Designing a minibinder for an Oscillatoriales NAD(P)-binding protein

A lone tryptophan ends the chain of our target, an NAD(P)-binding protein from Oscillatoriales. It sits at one side of a broad site made of open strand edges and hydrophobic helix faces.

Target sequence: MVPSHTRIGIIGAGTSGAYLAILLIQQGFKVDLFEKAPYPRTDGCGILIVQEGMEALHQGNAQITQKIINSGDRVKLFEFRNLRGGVINSEHVTYEENEVPAMLVHRKAILEAILDDFPPECIHFNAELASIAQTDKSAIAHFKDGTKW

Starting binder, 94 residues: GREVYILRSGDNIIILTNATPEIVALVADFLGVADVFKRSSGLVVEAVDPDDLDDDDDDDAFAPAVATEKKNGKKRYYFVIEDDNGRRYLLRRR

Folding the sequences together gives this model.
């Protein structure tokens, strides 16, 4: 009812763009997500997600957040060290039962958790934006292959 | 009435058609949540192996102080992170 006539296009399917798309789809919006690459980019690096970031994920979607928690490991210790390896500062991190933890997680797992249940008709790969033409009441996204949205 | 809005955030462009100011405000709120997540997940870590004290710290899950001393030849300090399984990682800046 609320968003029935609104259409949303999101250019860029990195983790933040994909996550925004999921949040808006959950609200009932018609969303199209566009990515210039032929498939999701899942580089093989580890990522630290600090607790504020995990809290932001949880605020938006607890199920995705739990998938990410299950795919990685919680931060237990953070140390600041000098050139000789001596510890300048050390902080043990403890979590209450209901807290969302800071996580060490592979980038691949983050994107997979977000895209796992993504409506396949709503994500468009090989879609590099060329320009946006805007009129008073409409916008047309022009992609480099000549297609439009 | 209903109009077109274009929002930009980092590398993302969000195009809203047939939207109202109330819809834009709602989308902006969710964009804020996604932005917090993006800012809070930009830190890359690299697993460290104590047996590679004189080599680059590559893919092994262990982070002794000596391995990071070799890297400190170019830096004044470094950060080590340990997970619940006792594996250690070097924090890299991007």
């Amino acid at each position: 009812m609320v968003p029935s006539h609104t259409r949303i296009g999101i250019i860029g399917a990195g983790t933040s763009g994909a996550y925004l798309a999921i949040l808006l789809i959950q609200q009932g919006f018609k969303v199209d997500l566009f990515e210039k690459a032929p498939y999701p980019r899942t580089d093989g690096c580890g990522i630290l997600i600090v607790q504020e970031g995990m809290e932001a994920l949880h605020q938006g979607n607890a199920q995705i957040t739990q998938k990410i928690i299950n795919s990685g490991d919680r931060v237990k210790l953070f140390e600041f060290r000098n050139l000789r390896g001596g510890v300048i500062n050390s902080e043990h991190v403890t979590y209450e039962e209901n807290e969302v933890p800071a996580m060490l997680v592979h980038r691949k797992a983050i994107l997979e958790a977000i895209l796992d249940d993504f409506p396949p008709e709503c994500i468009h790969f090989n879609a590099e934006l060329a320009s946006i033409a805007q009129t008073d009441k409409s916008a047309i996204a022009h992609f480099k292959d000549g297609t439009k949205w | 009435g209903r109009e077109v809005y274009i929002l930009r955030s980092g590398d993302n462009i969000i195009i809203l058609t047939n939207a109202t100011p109330e819809i834009v405000a709602l989308v902006a709120d969710f964009l804020g949540v996604a932005d917090v997540f993006k800012r809070s997940s930009g830190l890359v870590v690299e697993a460290v192996d104590p047996d590679d004290l004189d080599d680059d710290d590559d893919d092994d899950a262990f982070a002794p102080a000596v391995a990071t001393e070799k890297k400190n030849g170019k830096k004044r300090y470094y950060f080590v992170i340990e997970d619940d399984n006792g594996r250690r990682y070097l924090l890299r800046r991007r």

The binder's second, third and fifth strands pair with target strands, while its helix lies against the target's helices. All structures and outcomes here are a model's predictions, untested by experiment. Each mutant is made from, and compared with, the best design so far, called the working design. Substitutions are always in the binder.

Problem: I15, on the second strand, touches target I132 and W149, helix residue F30 meets target L23, L24 and Q27, and E69 has no lasting contact. What do I15L, F30L and E69F do?

Solution: By the model, binding is about as likely as before, so the working design stays. L15 keeps W149 but loses I132. L30 reaches the same partners as the ring did, suggesting that patch needs no aromatic.

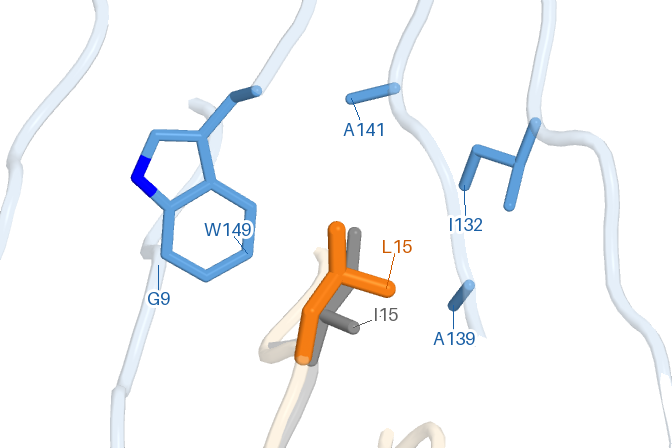
I15L beside target G9, I132 and W149, with the old side chain gray, the new one orange and target residues blue. Dashes in these pictures mark polar contacts in a single prediction; the text counts only contacts that most of the models share.

Problem: I14, on the second strand, rests against target I10 and L20, and F79, on the fifth, against target F78 and F80. How do I14E and F79Y fare?

Solution: The model finds this mutant less likely to bind. E14 loses both partners, and Y79 keeps only F80. A charge facing hydrophobic residues is a plausible cause, though neither substitution is tested alone.

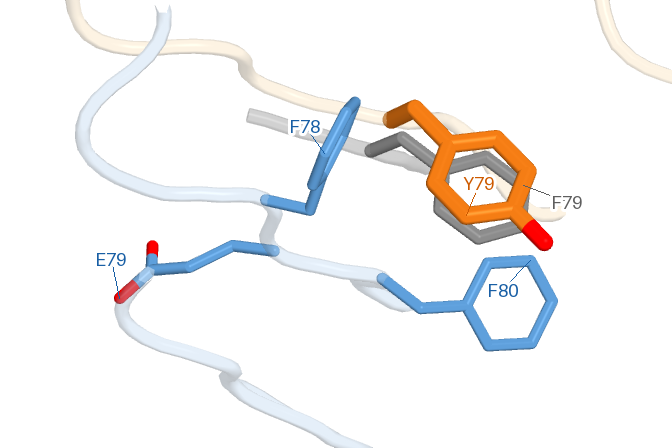
F79Y with target F78, E79 and F80.

Problem: L43, on the third strand, meets target L48 through both backbone and side chain. What happens with L43Y plus E69F, away from the interface?

Solution: Predicted binding becomes more likely, and both substitutions enter the working design. Y43 keeps L48 and reaches target V50, while binder R88 gains a salt bridge to target E79. The larger ring probably covers more hydrophobic surface, while F69 still has no stable partner.

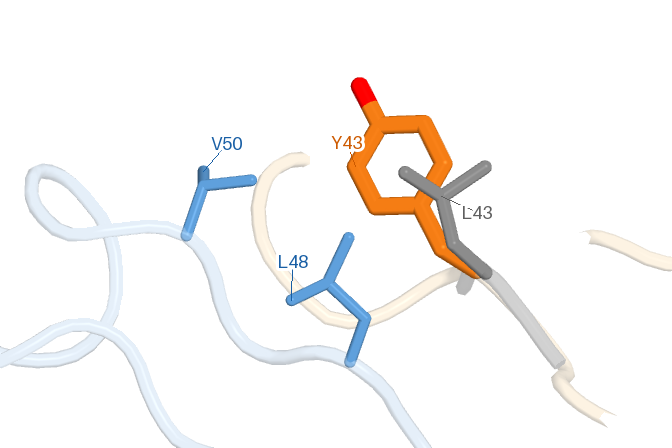
L43Y with target L48 and V50.

Problem: Helix residue V27 touches target L24, F79 touches target F80, and loop residue D84 bonds to the backbone of target R74. What about V27W, F79S and D84E?

Solution: This mutant is less likely to bind, by the model. W27 keeps L24, S79 only grazes F80, and E84 adds contact with R74 but nears target D73. Lost packing and repulsion between acids could both contribute.

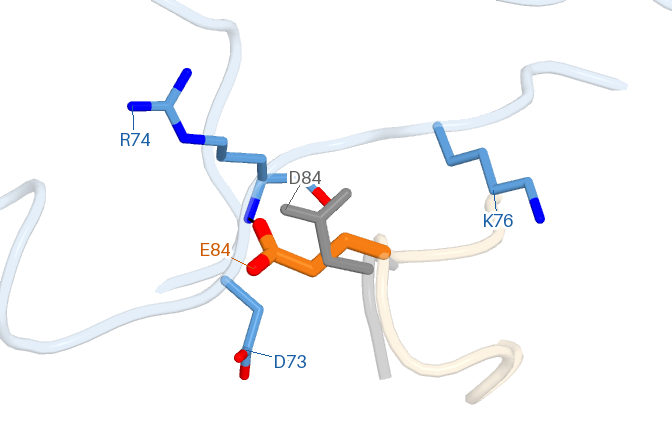
D84E among target D73, R74 and K76.

Problem: I15 lies against target I132 and W149. On the fifth strand, R76 touches target L83 and E82 forms a salt bridge with target K76. What follows from I15A, R76K and E82M?

Solution: The modelled chance of binding falls. The new lysine keeps L83 and the backbone bonds survive, but A15 loses its packing and M82 its salt bridge. Strand pairing apparently needs support from side chains.

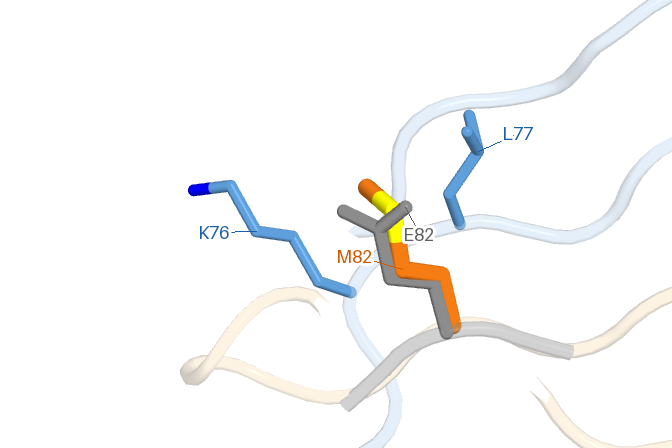
E82M with target K76 and L77.

Problem: In the binder's loops, D54 brushes target R81 and A67 has no regular partner. Do D54A and A67R matter?

Solution: The model sees little difference, and neither is kept. A54 only skims target L83 and R67 finds no partner, so these charges probably lie too far out to count.

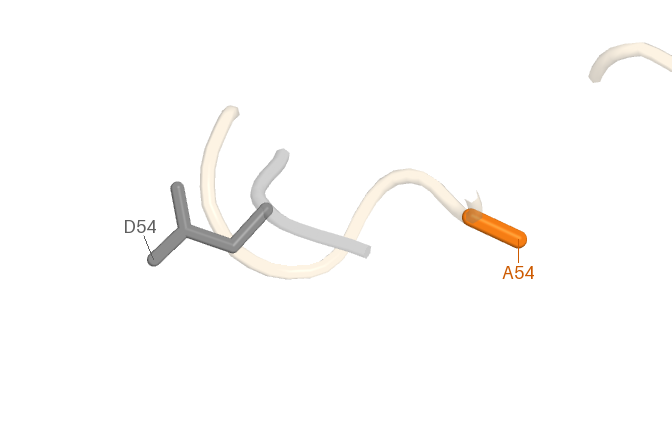
D54A, with the old binder laid onto the new pose and no target residue close enough to draw.

Problem: I15 contacts target I132 and W149. On the fifth strand, Y78 spans target R81, N82 and L83, and D83 sits near the similarly charged target D73. How do I15L, Y78R and D83P do?

Solution: Together they make binding less likely in the model. L15 keeps its partners and P83 touches D73 and target L104, but the R78 side chain retains only L83. Arginine beside R81, or proline within a strand, may outweigh any relief from repulsion.

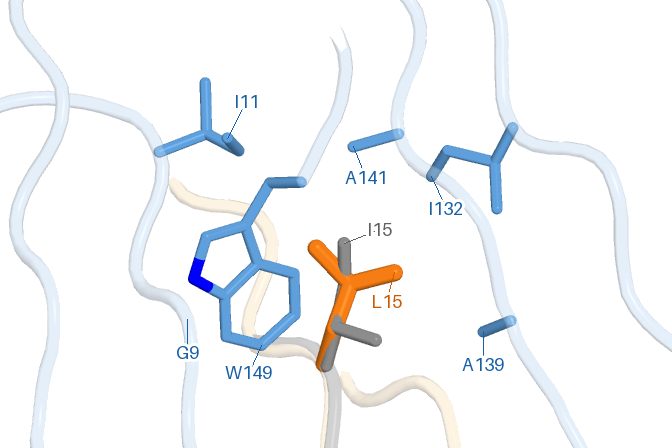
I15L with target I11, I132 and W149.

Problem: I15 packs against target I132 and W149, while K71, on the fourth strand, makes no consistent contact. What does pairing I15L with K71R do?

Solution: The pair is predicted less likely to bind. L15 loses I132, and R71 remains unengaged. Leucine's different branching may fit less well here, but the contacts explain little more.

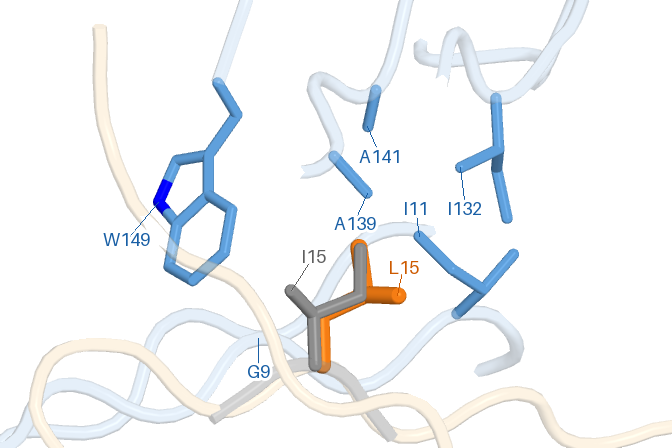
I15L near target I132, A139 and W149.

Problem: Helix residue I23 touches target T6 and F29, and K71 is free of the target. What comes of I23E with K71R?

Solution: Computed prospects for binding hold level, and the working design stands. E23 keeps F29 and hydrogen-bonds to target S4 and T6, so polar contacts may compensate for lost packing.

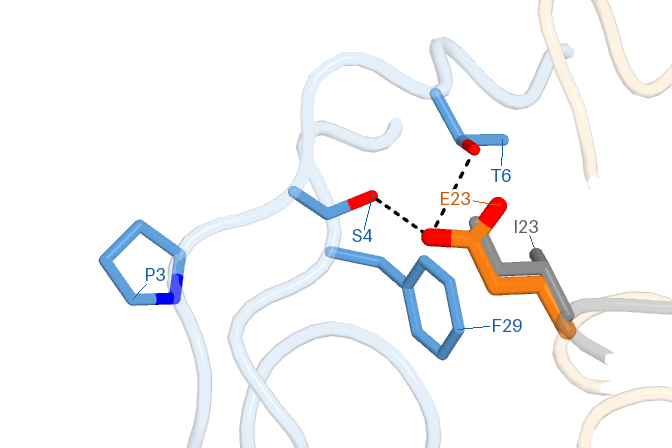
I23E with target P3, S4, T6 and F29.

Problem: I14 touches target I10 and L20, helix residue V36 meets target E52 and A56, and third-strand V44 meets target C45. What is the effect of I14T, V36I and V44F?

Solution: Binding is less likely, the model says. I36 now touches target G53, A56 and L57, and F44 adds target I47, but T14 hardly reaches its neighbours and two salt bridges disappear elsewhere. As with I14E, losing hydrophobic bulk at position 14 is a reasonable suspect.

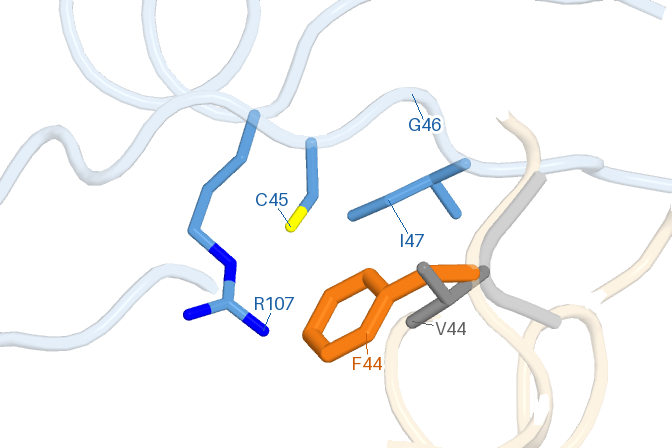
V44F with target C45, G46, I47 and R107.

Problem: I15 sits against target I132 and W149, and fifth-strand I81 against target V75, F78 and L104. What do I15F and I81E bring?

Solution: The mutant is far less likely to bind, by the model, which cannot place it reliably. With no contacts to read, we can only suspect crowding by the ring, a charge in a hydrophobic patch, or both.

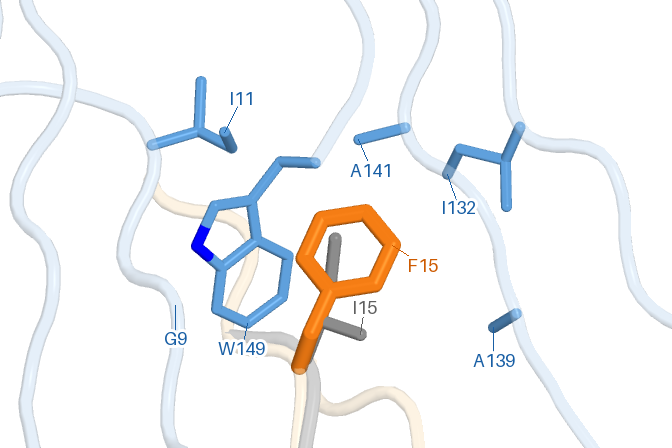
I15F with target G9, I132 and W149.

Problem: V4, on the first strand, touches target S138 and A139, I15 touches target I132 and W149, and T17 pairs with target R7. How do V4S, I15L and T17N fare?

Solution: The model rates binding more likely, and all three join the working design. S4 hydrogen-bonds to target Q134, N17 bonds to the backbone of A139, and L15 nestles among target I11, I132, A139, I140 and W149. Since earlier mutants with I15L bring no gain, the new polar bonds may be what settles this region around the leucine.

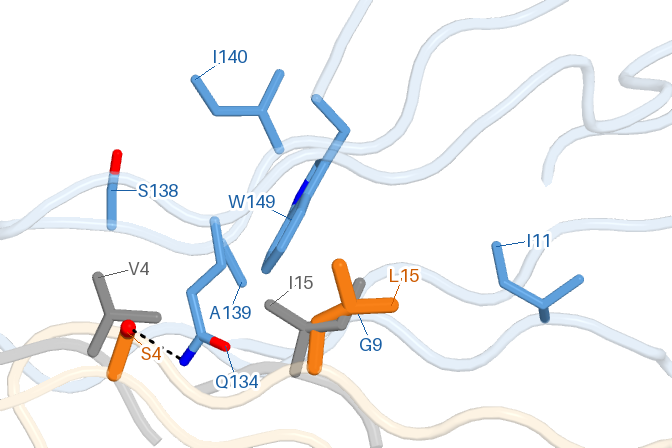
I15L and V4S with target Q134, S138, A139 and W149.

Problem: Second-strand L16 lightly touches target R7 and I8. In the loops, S41 grazes target I47 and V66 has no stable contact. What happens with L16I, S41P and V66P?

Solution: Predicted binding grows more likely, and all three are carried forward. I16 and P66 make little or no contact, but P41 packs against target L48 and bonds to its backbone, while binder V45 releases target G46. Proline may stiffen the loop in a shifted strand pairing, though its effect is not isolated.

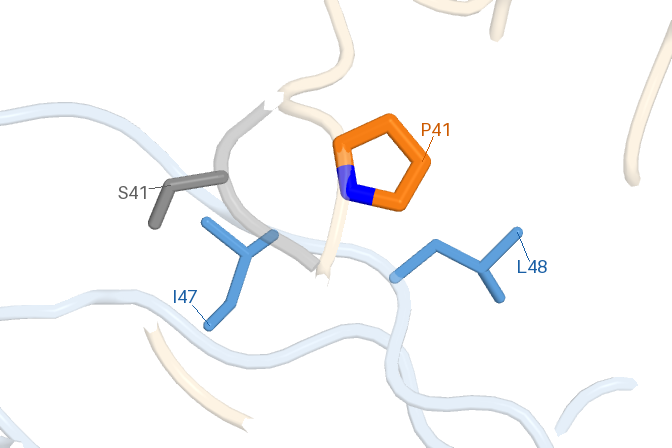
S41P with target I47 and L48.

Problem: Loop residue G42 skims target C45, G46 and I47, and K71 has no partner. What do G42L and K71R change?

Solution: The mutant is about as likely to bind in the model and is not kept. L42 packs against C45 and R71 brushes target I88, but binder S40 loses a hydrogen bond to target L48, perhaps an even trade.

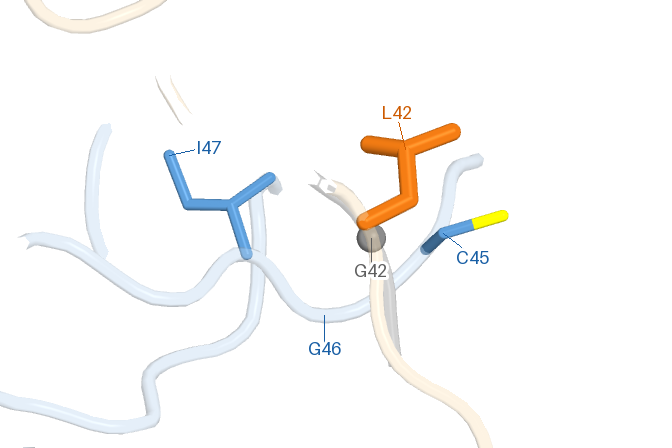
G42L with target C45, G46 and I47.

Problem: Second-strand N12 hydrogen-bonds to the backbone of target I11 and G12, and F79 leans on target F80. What about N12A and F79V?

Solution: The predicted likelihood of binding hardly moves, so the working design remains. A12 gives up those bonds, which seem dispensable. V79 still reaches F80, suggesting that a smaller hydrophobic residue suffices.

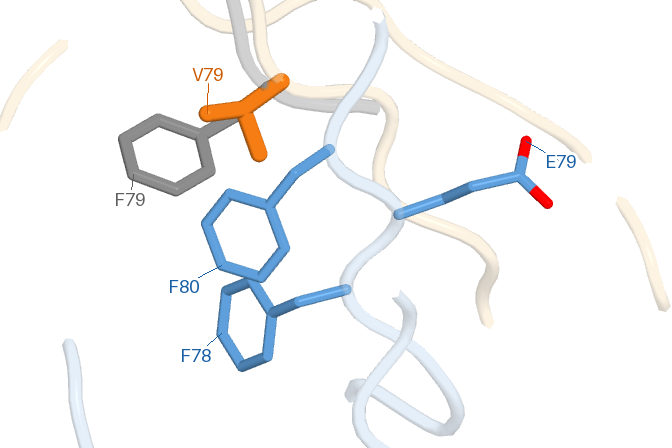
F79V with target F78, E79 and F80.

Problem: Loop residue D11 grazes target I11, and second-strand N18 bonds to target H5 and T6. Loop residue S40 touches target I47 and I49 and bonds to the backbone of L48 between them. How do D11I, N18Q and S40W do?

Solution: By the model, they leave the design less likely to bind. The new isoleucine adds nothing, Q18 loses the bond to H5, and W40 holds no contact. Binder P41 and Y43 also lose their backbone pairing, so tryptophan may be too bulky for this loop.

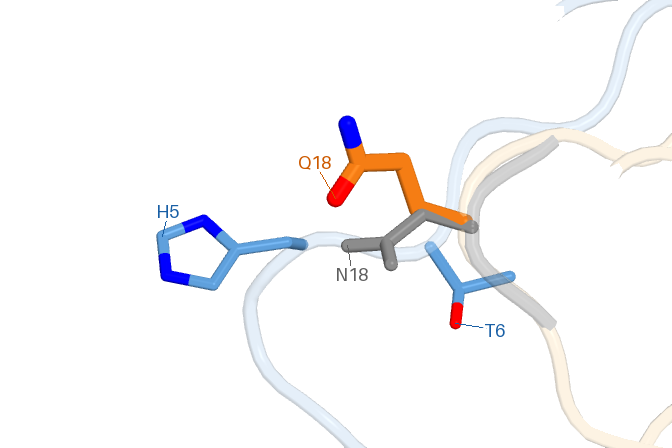
N18Q with target H5 and T6.

Problem: Helix residue F37 is surrounded by target T15, Y19, I49, L57, I68, I110 and I114, and sixth-strand L91 touches target L48. What results from F37Y and L91I?

Solution: Binding becomes far less likely in the model. Y37 hydrogen-bonds to T15 but loses Y19, I68, I110 and I114, and I91 scarcely reaches L48. The hydroxyl probably keeps the ring out of the pocket's oily depths, although L91I may share the cost.

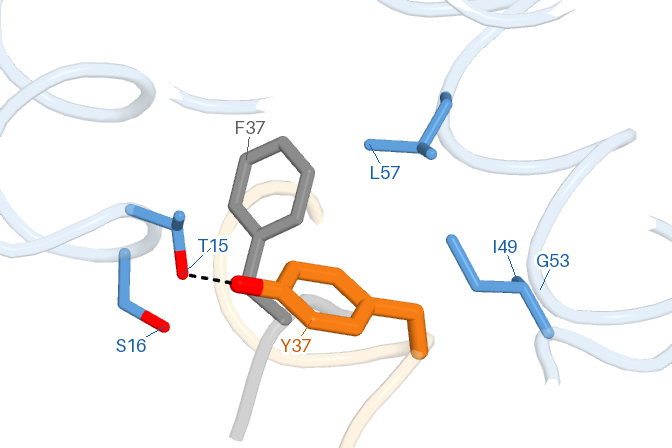
F37Y with target T15, I49 and L57, the old binder laid onto the new pose.

The best design overall is the one completed by L16I, S41P and V66P, which also carries L43Y, E69F, V4S, I15L and T17N. The model finds it far more likely to bind than the starting binder and is confident of its interface.

Final sequence: GRESYILRSGDNIILINNATPEIVALVADFLGVADVFKRSPGYVVEAVDPDDLDDDDDDDAFAPAPATFKKNGKKRYYFVIEDDNGRRYLLRRR

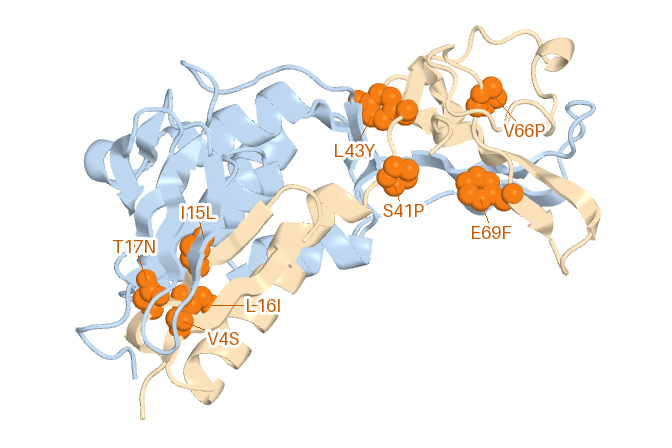
The final complex, target pale blue and binder pale orange, with side chains that differ from the start as orange spheres.

So what does this target want? The predictions favor paired strands backed by well-fitted hydrophobic side chains, though every mutant combines substitutions and each position's role is inferred. On the binder, that means phenylalanine at 37 for the pocket among the target's helices, isoleucine at 14 for target I10 and L20, and isoleucine at 81 for target V75, F78 and L104. Position 15 suits a mid-sized aliphatic residue against target W149, with leucine favored in the company of S4 and N17.

Around that core, the predictions favor a small S40 followed by P41 and Y43, an aromatic Y78, and E82 opposite target K76. Binder positions 12, 23 and 30 look more tolerant, and 79 accepts valine. The model disfavors mutants that put charge at 14 or 81, shrink 14 or 15, add a large ring at 15 or 40, or give the ring at 37 a hydroxyl.